Designing an antibody Fv against Roseiconus lacunae carbonic anhydrase

A lysine ringed by three acidic antibody side chains was the most distinctive feature of this site on carbonic anhydrase from Roseiconus lacunae. All structures and outcomes described here were predicted by a model and have not been verified by measurement.

The target, which may be one domain of the protein: MSSVTDYTSDATNVSNNPYLGDLKETLLAADRPIQWLVIADDDPAMLRALQVALQGETAATLKKSWDLPIERDNHLRTSIEWSLRNSSIKNVLLVGHSEAIGAACQSVLAKSPSEGPRLNLQQDAHPNASPLLDRINRNNARQQAAMRSYAEQFGLFAKIPTVKQRAASGDLTLYGLYYRAESGVFLAYDVIENRYRPLMES

The starting Fv: VH: QVQLQESGPGLVAPSQSLSITCTVSGFSLTDYEVNWVRQPPGKGLEWLGMIFSDGNTYYNSALKSRLSISKDNSKSQVFLKMNSLHTDDTARYYCARESVEDMDYWGQGTTLTVSS VL: DIVLTQSPASLSASVGETVTITCRASGNSNGWIAWYQQKQGKSPQLLVYSTSYLADGVPSRFSGSGSGTQYSLKINSLQPEDFGSYYCQHDFVKSATFGGGTKLEIK

Structure prediction before any mutation:
Amino acid sequence: MSSVTDYTSDATNVSNNPYLGDLKETLLAADRPIQWLVIADDDPAMLRALQVALQGETAATLKKSWDLPIERDNHLRTSIEWSLRNSSIKNVLLVGHSEAIGAACQSVLAKSPSEGPRLNLQQDAHPNASPLLDRINRNNARQQAAMRSYAEQFGLFAKIPTVKQRAASGDLTLYGLYYRAESGVFLAYDVIENRYRPLMES
Amino acid sequence: QVQLQESGPGLVAPSQSLSITCTVSGFSLTDYEVNWVRQPPGKGLEWLGMIFSDGNTYYNSALKSRLSISKDNSKSQVFLKMNSLHTDDTARYYCARESVEDMDYWGQGTTLTVSS
Amino acid sequence: DIVLTQSPASLSASVGETVTITCRASGNSNGWIAWYQQKQGKSPQLLVYSTSYLADGVPSRFSGSGSGTQYSLKINSLQPEDFGSYYCQHDFVKSATFGGGTKLEIK
Repeated sequence: MSSVTDYTSDATNVSNNPYLGDLKETLLAADRPIQWLVIADDDPAMLRALQVALQGETAATLKKSWDLPIERDNHLRTSIEWSLRNSSIKNVLLVGHSEAIGAACQSVLAKSPSEGPRLNLQQDAHPNASPLLDRINRNNARQQAAMRSYAEQFGLFAKIPTVKQRAASGDLTLYGLYYRAESGVFLAYDVIENRYRPLMES
Repeated sequence: QVQLQESGPGLVAPSQSLSITCTVSGFSLTDYEVNWVRQPPGKGLEWLGMIFSDGNTYYNSALKSRLSISKDNSKSQVFLKMNSLHTDDTARYYCARESVEDMDYWGQGTTLTVSS
Repeated sequence: DIVLTQSPASLSASVGETVTITCRASGNSNGWIAWYQQKQGKSPQLLVYSTSYLADGVPSRFSGSGSGTQYSLKINSLQPEDFGSYYCQHDFVKSATFGGGTKLEIK
């Protein structure tokens, strides 16, 4: 694997970088300074909900597939770096997705297939109940793995050189949201507590 | 090939100052941050501080008042300076490149002995 | 401000055994734990980053795991070249902290 630092020769070429075309168009055409960079899966329902939530804010969106983890996605990292250098962006929002199964999530599933709560039904030799329990337990394992993968990828995202540098100086704030596609609900990712919290405060 | 190499004075008296140079090759200091880490004889690793590609520096809070990190991008050199040396500062001093995959390349280290 | 406590401080094992080294953080570390190997007289080498990802060239007998405040490095089927010291590390943005180390010796 080549070093993550060789962005300058290939990465600004629009034909070689699937993220840069739309991003450059958005940033260069904006009538007001773009203040938010949103990194999210290309899910139209989620993106519409984000647009409503960001009403009144100036944002540019990078649509990321989680097929490559952040440390292996040179085009994504280069596009983030370019955006932060060529704009007034002060806020980055990394949006996780409950149905995003990538290489990183598959690794977590292989090593820790079930860490969350498991449904334990009474075991009175009812063979027809076992397939339901198995399906429920597999779904719980998948959801927990996706949330763990998102948290790990958030940390790797924070280590992207320009992101880390500007976050350290206080010039950039990092936010996390996690979208549950099955319910259409966002959870706030609390970096300090490594917890997911409802956006509706009680 | 990514390489880092430390050079320093070897032996220094207490209360004096230390200056160690890290010379890098195979990458640019405008693209990567560099960390300083020390290891006293027979003991563990202690992070001292770092310098970002833009020149901003951050330090171990316990040592901050005595440390200064700087660099010269054109010479591919990073400098560690430490004032008011104690015998407890006797250690092997390393520089290490940071990437998204943490400290992926380390120098060989240079030994500093602080002796009265 | 995170303090990392490694255990055990030293460990004796035979070639072919499986060993586990642990790293406890004083606060939630969010999975941002790396592991380094240091052989006698050599510089540290990165083994694992972000809890469970192997660095390039690291044999698959190494694996990392953990969450919250508890992390571990597991070495299956020890080889002679695996003896040495191991350090966990946490970093976030503008600070880094190493654990106290674990010395793995041949029995």

HC and LC mark residues of the antibody's heavy and light chains, and residues without either label belong to the target. Numbering is sequential along each chain, not a standard antibody scheme.

The lysine was Lys164, and its starting partners were HC Glu33, HC Glu98 and LC Asp91. It lay on a largely helical surface, with Gln165, Ala167 and Ala168 following it and Leu156 and Lys159 shortly before it. Glu71 and Arg72 contributed from another helix. Each variant carried one edit and was compared with the working design, the best one found up to that point.

Variant 1. HC Phe52→Tyr, in CDR-H2, made the modelled interaction much weaker. The phenylalanine had rested against Lys164, Gln165 and Ala168, whereas the tyrosine variant could not be placed reliably on the target. Tyrosine adds only a hydroxyl, so this spot may have lacked the room or the hydrogen-bond partner for a polar tip.

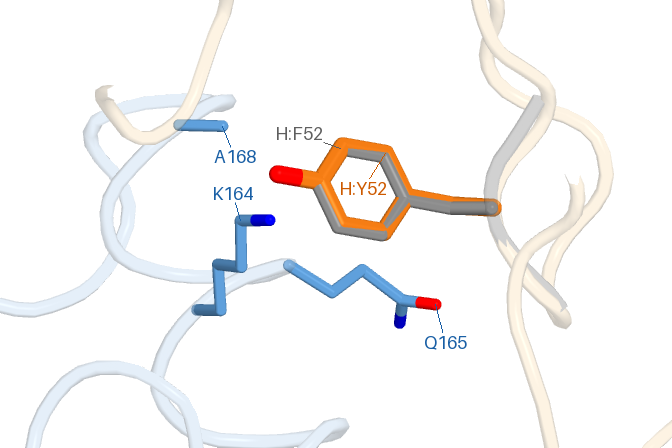
HC Phe52→Tyr beside Lys164, Gln165 and Ala168, with the old side chain in gray, the new one in orange and target residues in blue. Each close-up shows one of several predicted models, with close polar atoms joined by dashes; the text follows the consensus of the predictions, so the two can differ.

Variant 2. With LC Tyr49→Gln, a framework edit next to CDR-L2, predicted affinity decreased. The tyrosine had hydrogen-bonded to Glu71 and lain against both Glu71 and Leu156. The variant's position on the target was uncertain. Glutamine can also donate a hydrogen bond, but it is shorter and probably could not replace the ring's broad nonpolar face.

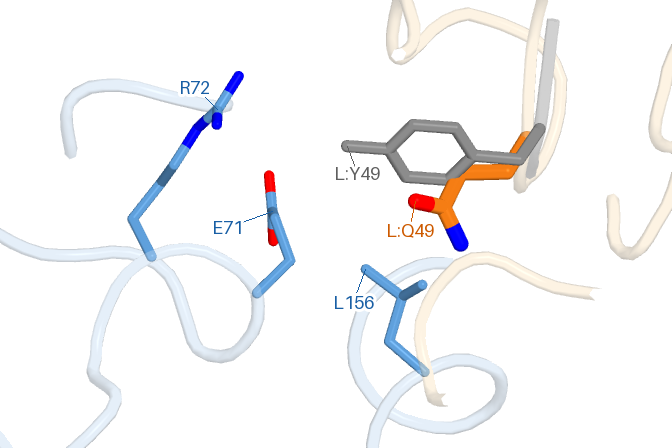
LC Tyr49→Gln shown with Glu71, Arg72 and Leu156.

Variant 3. LC Phe92→Val, in CDR-L3, underperformed in silico by a wide margin. The phenylalanine had only grazed Ala158, yet without it the model found no dependable binding arrangement. So light a contact does not explain the loss, and the ring may instead have supported the loop's shape.

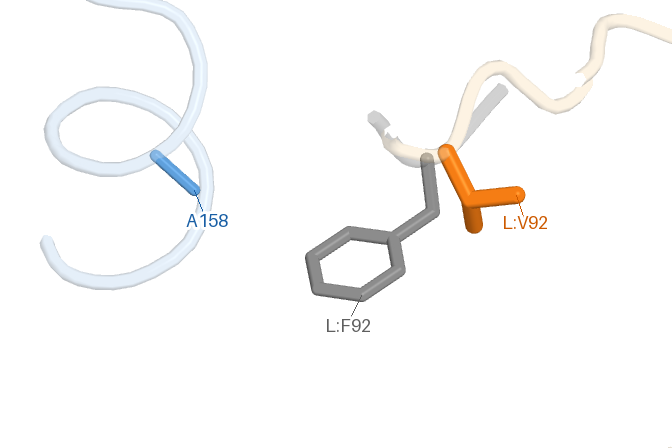
LC Phe92→Val near Ala158, with the variant laid onto the earlier design's pose.

Variant 4. HC Asn56→Trp, in CDR-H2, gave a far poorer predicted binder. The asparagine had sat at the rim of the interface, just brushing Ser169, and the tryptophan variant yielded no trustworthy complex. A large, rigid ring may have crowded the target or disturbed the loop, so a lightly used position is not necessarily spare room.

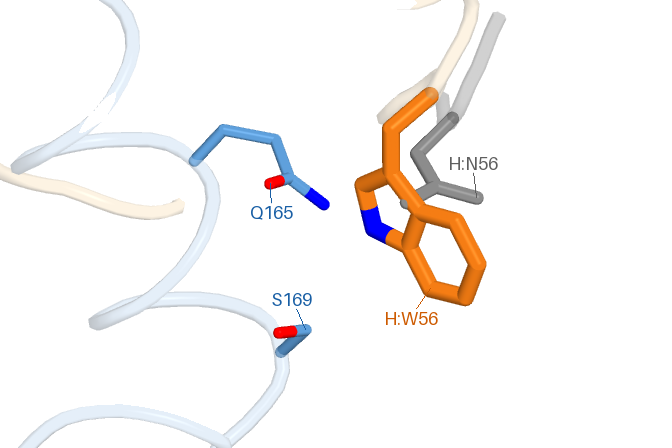
HC Asn56→Trp alongside Gln165 and Ser169.

Variant 5. Computed binding went up with LC Val93→Leu, in CDR-L3. Valine had touched Ala167 and Ala168, while leucine kept Ala167 and reached Lys164 in place of Ala168. Next door, LC Phe92 gained contact with Val191, and LC Lys94 lost its hydrogen bond to the Ala168 backbone. Lysine has a long hydrocarbon stem beneath its charge, and leucine's extra reach plausibly let it cover that stem. This variant became the working design.

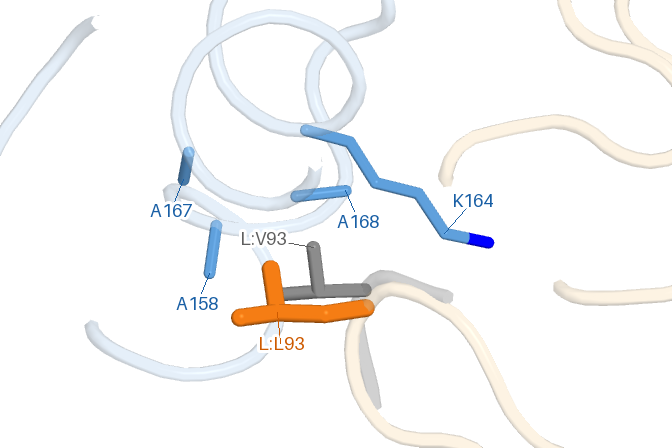
LC Val93→Leu among Ala158, Lys164, Ala167 and Ala168.

Variant 6. LC Leu93→Asp, at the same position, sharply decreased predicted affinity. Leucine's contacts with Lys164 and Ala167 gave way to a complex the model could not settle. An acid near a lysine can look attractive, but both valine and leucine had offered nonpolar surface here. Burying a carboxylate against alanine and the lysine stem would probably be costly, so leucine stayed.

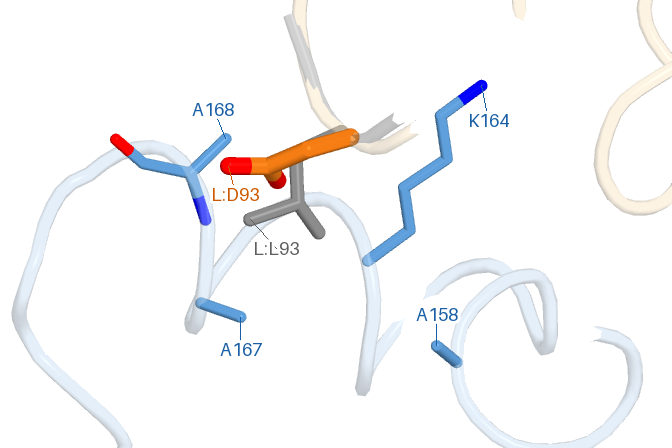
LC Leu93→Asp with Ala158, Lys164, Ala167 and Ala168, the variant overlaid on the earlier design's pose.

Variant 7. After HC Asp54→Gly, in CDR-H2, the modelled interaction got weaker. Aspartate had leaned against Gln165 and also made a backbone hydrogen bond with it. Glycine kept the bond but lost the packing, and the return of the hydrogen bond from LC Lys94 to the Ala168 backbone did not compensate. The side chain seemed to matter, either by covering Gln165 or by restraining the loop.

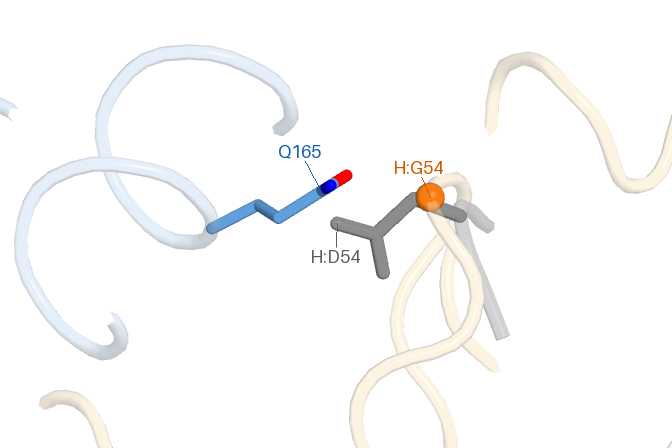
HC Asp54→Gly next to Gln165.

Variant 8. HC Asp102→Ser, in CDR-H3, sent computed binding steeply down. Aspartate had formed a salt bridge with Lys159, which the short, neutral serine could not make. The lost charge was an obvious suspect, but with no reliable structure for the variant, it could not be separated from an effect on the loop itself.

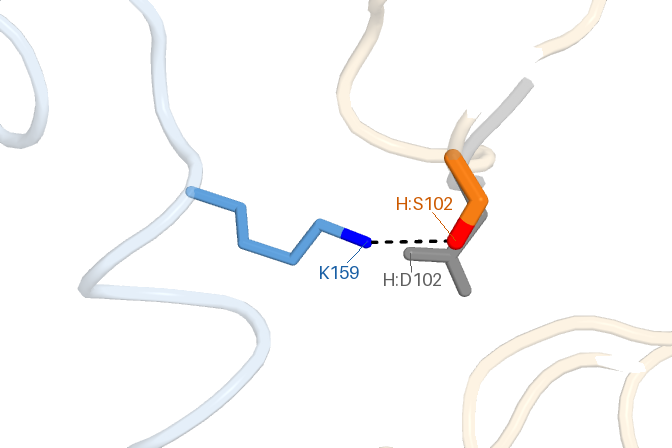
HC Asp102→Ser beside Lys159.

Variant 9. LC Ser50→Trp, in CDR-L2, was a much poorer predicted binder. Serine had touched only Leu156, whereas tryptophan spread across Gly155, Leu156 and Lys159. HC Glu98 also gained a salt bridge with Lys159, and LC Phe92 reached Ile192. However, LC Tyr49 lost its packing against Glu71 and Leu156, and HC Val100 came away from Glu71. The large ring apparently made its own contacts at the expense of more useful ones nearby.

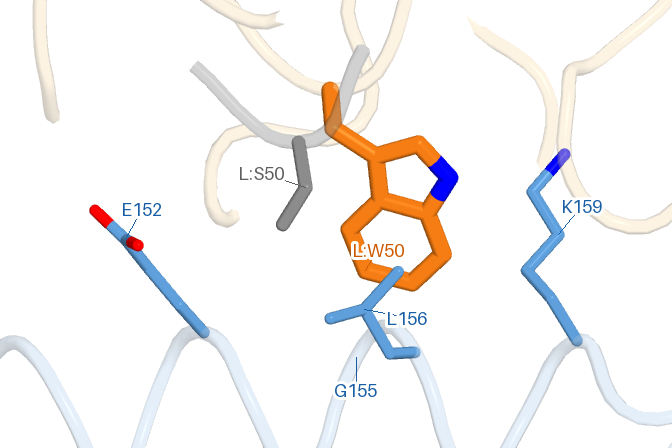
LC Ser50→Trp with Glu152, Gly155, Leu156 and Lys159.

Variant 10. Predicted affinity decreased greatly with HC Phe52→Asp. The CDR-H2 ring that had covered Lys164, Gln165 and Ala168 was replaced by a small charged group, and no credible binding position emerged. Together with the tyrosine result, this suggested that the spot favored a wholly nonpolar side chain, despite the lysine's charge.

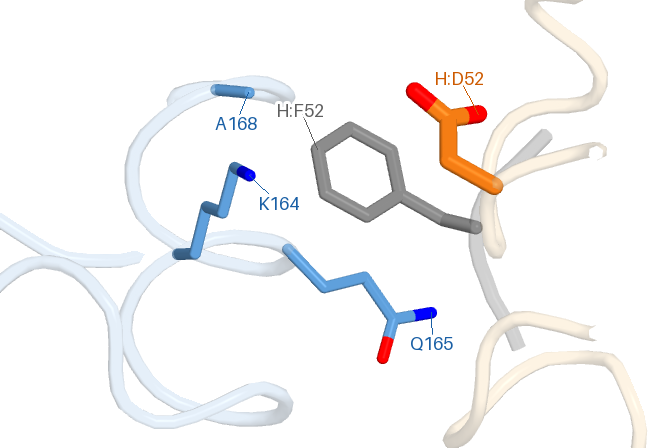
HC Phe52→Asp shown with Lys164, Gln165 and Ala168.

Variant 11. LC Ser50→Leu underperformed the working design in silico. Leucine added Glu152 and Gly155 to serine's contact with Leu156, and the antibody shifted on the target. LC Asn28 and LC Asn30 exchanged their packing against Asn194 for contacts with Ile192, and LC Tyr53 gained a hydrogen bond to Glu152. As with tryptophan, LC Tyr49 lost its packing against Glu71, which suggested that bulk here displaced a useful neighbor.

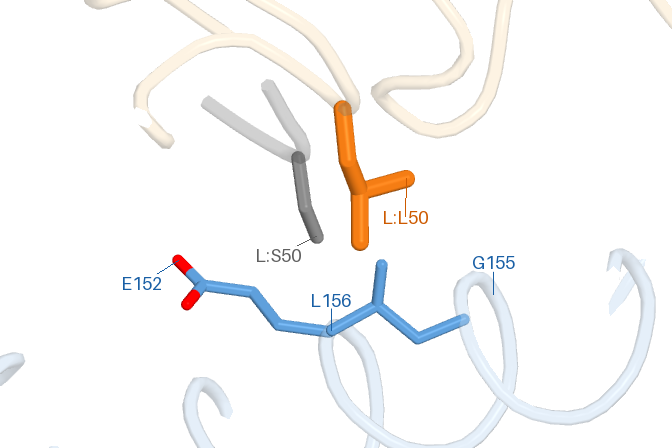
LC Ser50→Leu near Glu152, Gly155 and Leu156.

Variant 12. The modelled interaction got far weaker with HC Tyr58→Asp, in CDR-H2. Tyrosine had lain against Ala168, and the aspartate variant could not be positioned with any certainty. An alanine methyl group offers nothing to a carboxylate, so the introduced charge may have been poorly accommodated.

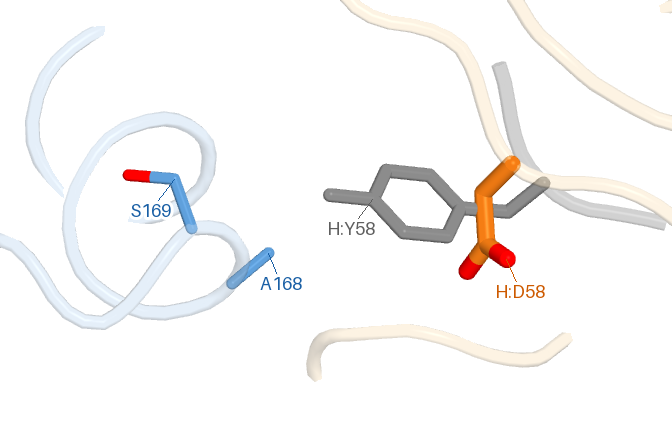
HC Tyr58→Asp beside Ala168 and Ser169.

Variant 13. For HC Asp102→Gln, computed binding went down. Glutamine still lay against Lys159, but the salt bridge was gone. The setback was smaller than with serine, perhaps because the longer side chain preserved some contact with the lysine. Neither neutral polar replacement had matched aspartate.

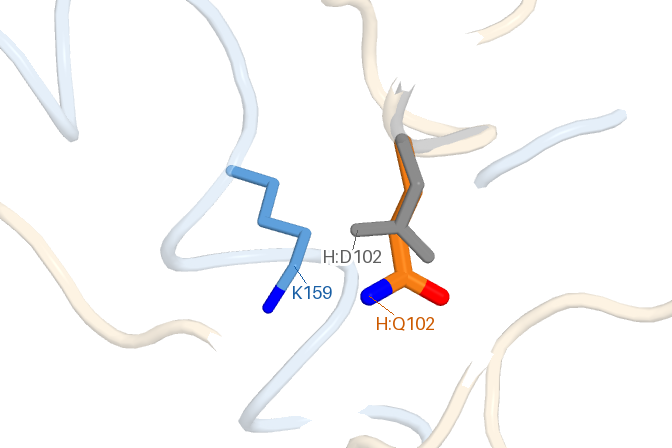
HC Asp102→Gln next to Lys159.

Variant 14. HC Asp102→Gly outperformed the working design in silico. Glycine gave up the salt bridge and scarcely reached Lys159, but HC Glu98 switched its own salt bridge from Lys164 to Lys159, and LC Phe92 settled against Ala158. An acid at this position was therefore not essential. Glycine may have supplied room or backbone freedom for the rearrangement that serine and glutamine could not. The edit joined LC Leu93 in the working design.

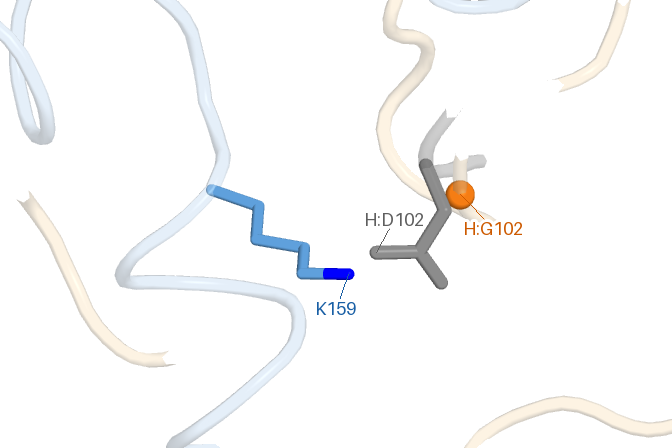
HC Asp102→Gly shown with Lys159.

Variant 15. HC Tyr58→Val greatly decreased predicted affinity. Unlike tyrosine, which had touched Ala168, valine made no lasting contact with the target. Around Lys164, HC Glu33 lost its packing, HC Met50 gained some, and HC Glu98 recovered its salt bridge. LC Lys94 again hydrogen-bonded to the Ala168 backbone. These exchanges did not clearly explain the size of the loss, though they hinted at a disturbance around the lysine.

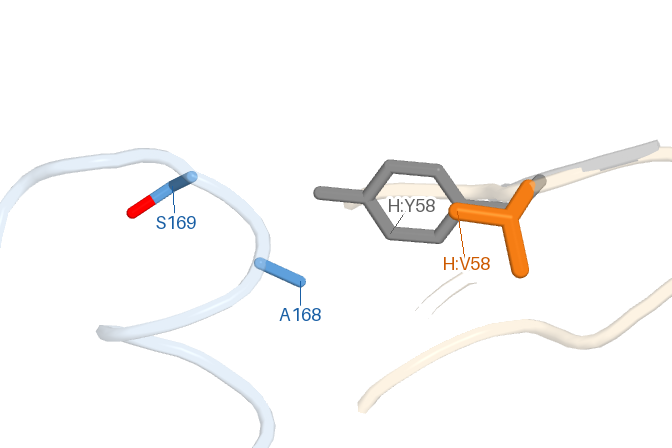
HC Tyr58→Val near Ala168 and Ser169.

Variant 16. HC Tyr58→Gly left computed binding essentially unchanged. Glycine also had no stable contact with the target, and no other contacts were gained or lost. The ring's contact with Ala168 thus seemed dispensable, implying that aspartate and valine had been harmful for what they introduced, possibly charge in one case and branching near the backbone in the other. The working design kept tyrosine.

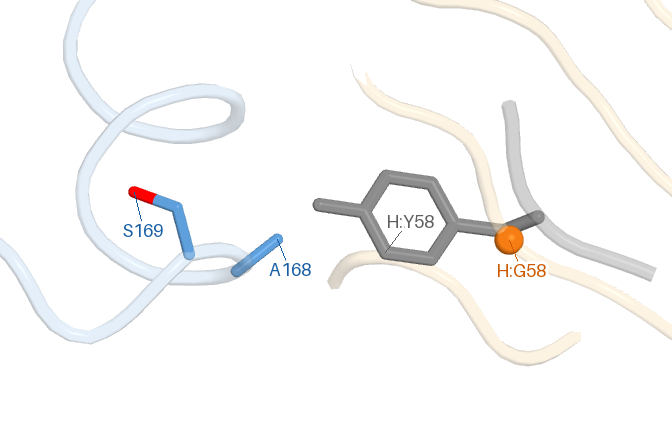
HC Tyr58→Gly alongside Ala168 and Ser169.

Variant 17. HC Val100→Ile, in CDR-H3, produced a better predicted binder. In the working design, valine had touched Leu156 and Lys159. Isoleucine kept both contacts and also reached Glu71. Its one extra carbon probably filled a small gap while preserving valine's branched, nonpolar character. The edit was carried forward.

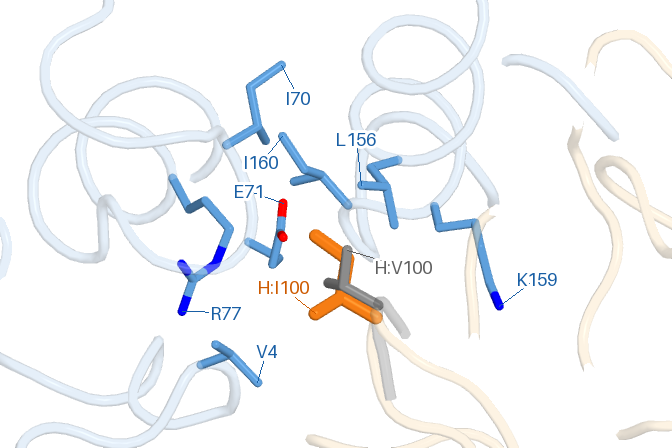
HC Val100→Ile among Val4, Ile70, Glu71, Arg77, Leu156, Lys159 and Ile160.

Variant 17 was the best design overall, combining LC Val93→Leu, HC Asp102→Gly and HC Val100→Ile. It was a far better predicted binder than the starting Fv, and its interface was modelled with confidence.

The final sequence: VH: QVQLQESGPGLVAPSQSLSITCTVSGFSLTDYEVNWVRQPPGKGLEWLGMIFSDGNTYYNSALKSRLSISKDNSKSQVFLKMNSLHTDDTARYYCARESIEGMDYWGQGTTLTVSS VL: DIVLTQSPASLSASVGETVTITCRASGNSNGWIAWYQQKQGKSPQLLVYSTSYLADGVPSRFSGSGSGTQYSLKINSLQPEDFGSYYCQHDFLKSATFGGGTKLEIK

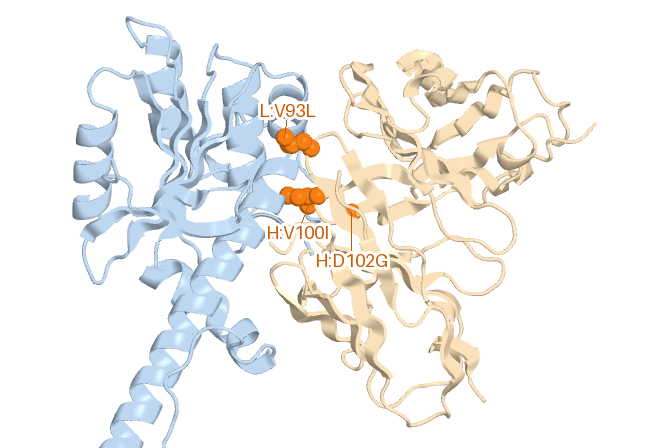
The whole final complex, with the target in pale blue, the antibody in pale orange and side chains that differ from the start as orange spheres.

For this target, the predictions favored close nonpolar packing around charged residues. The helical patch from Lys164 to Ala168 was best served by a plain aromatic ring at HC Phe52, a medium aliphatic side chain at LC Leu93, and HC Asp54 lying against Gln165. The patch formed by Glu71, Leu156 and Lys159 suited the branched HC Ile100 and the hydrogen-bonding ring of LC Tyr49. A small residue at LC Ser50, glycine at HC position 102 and the ring of LC Phe92 appeared to let the surrounding contacts fit together.

Acids met the target's positive charges in the final model: HC Glu33 paired with Lys164, HC Glu98 and LC Asp91 with Lys159, and HC Glu101 and LC Asp56 with Arg72. LC Trp32 covered Phe154, Gly155 and Val191, while LC Asn28 and LC Asn30 hydrogen-bonded to the stretch from Tyr189 to Glu193. None of these antibody positions was edited, so their individual importance remained untested.

The predictions argued against polar groups at HC position 52, an acid at LC position 93, and added bulk at LC position 50 or HC position 56. They also disfavored trimming LC Tyr49, LC Phe92 or HC Asp54, placing serine or glutamine at HC position 102, and using aspartate or valine at HC position 58, where glycine was tolerated. New contacts tended to help when the neighboring packing survived them.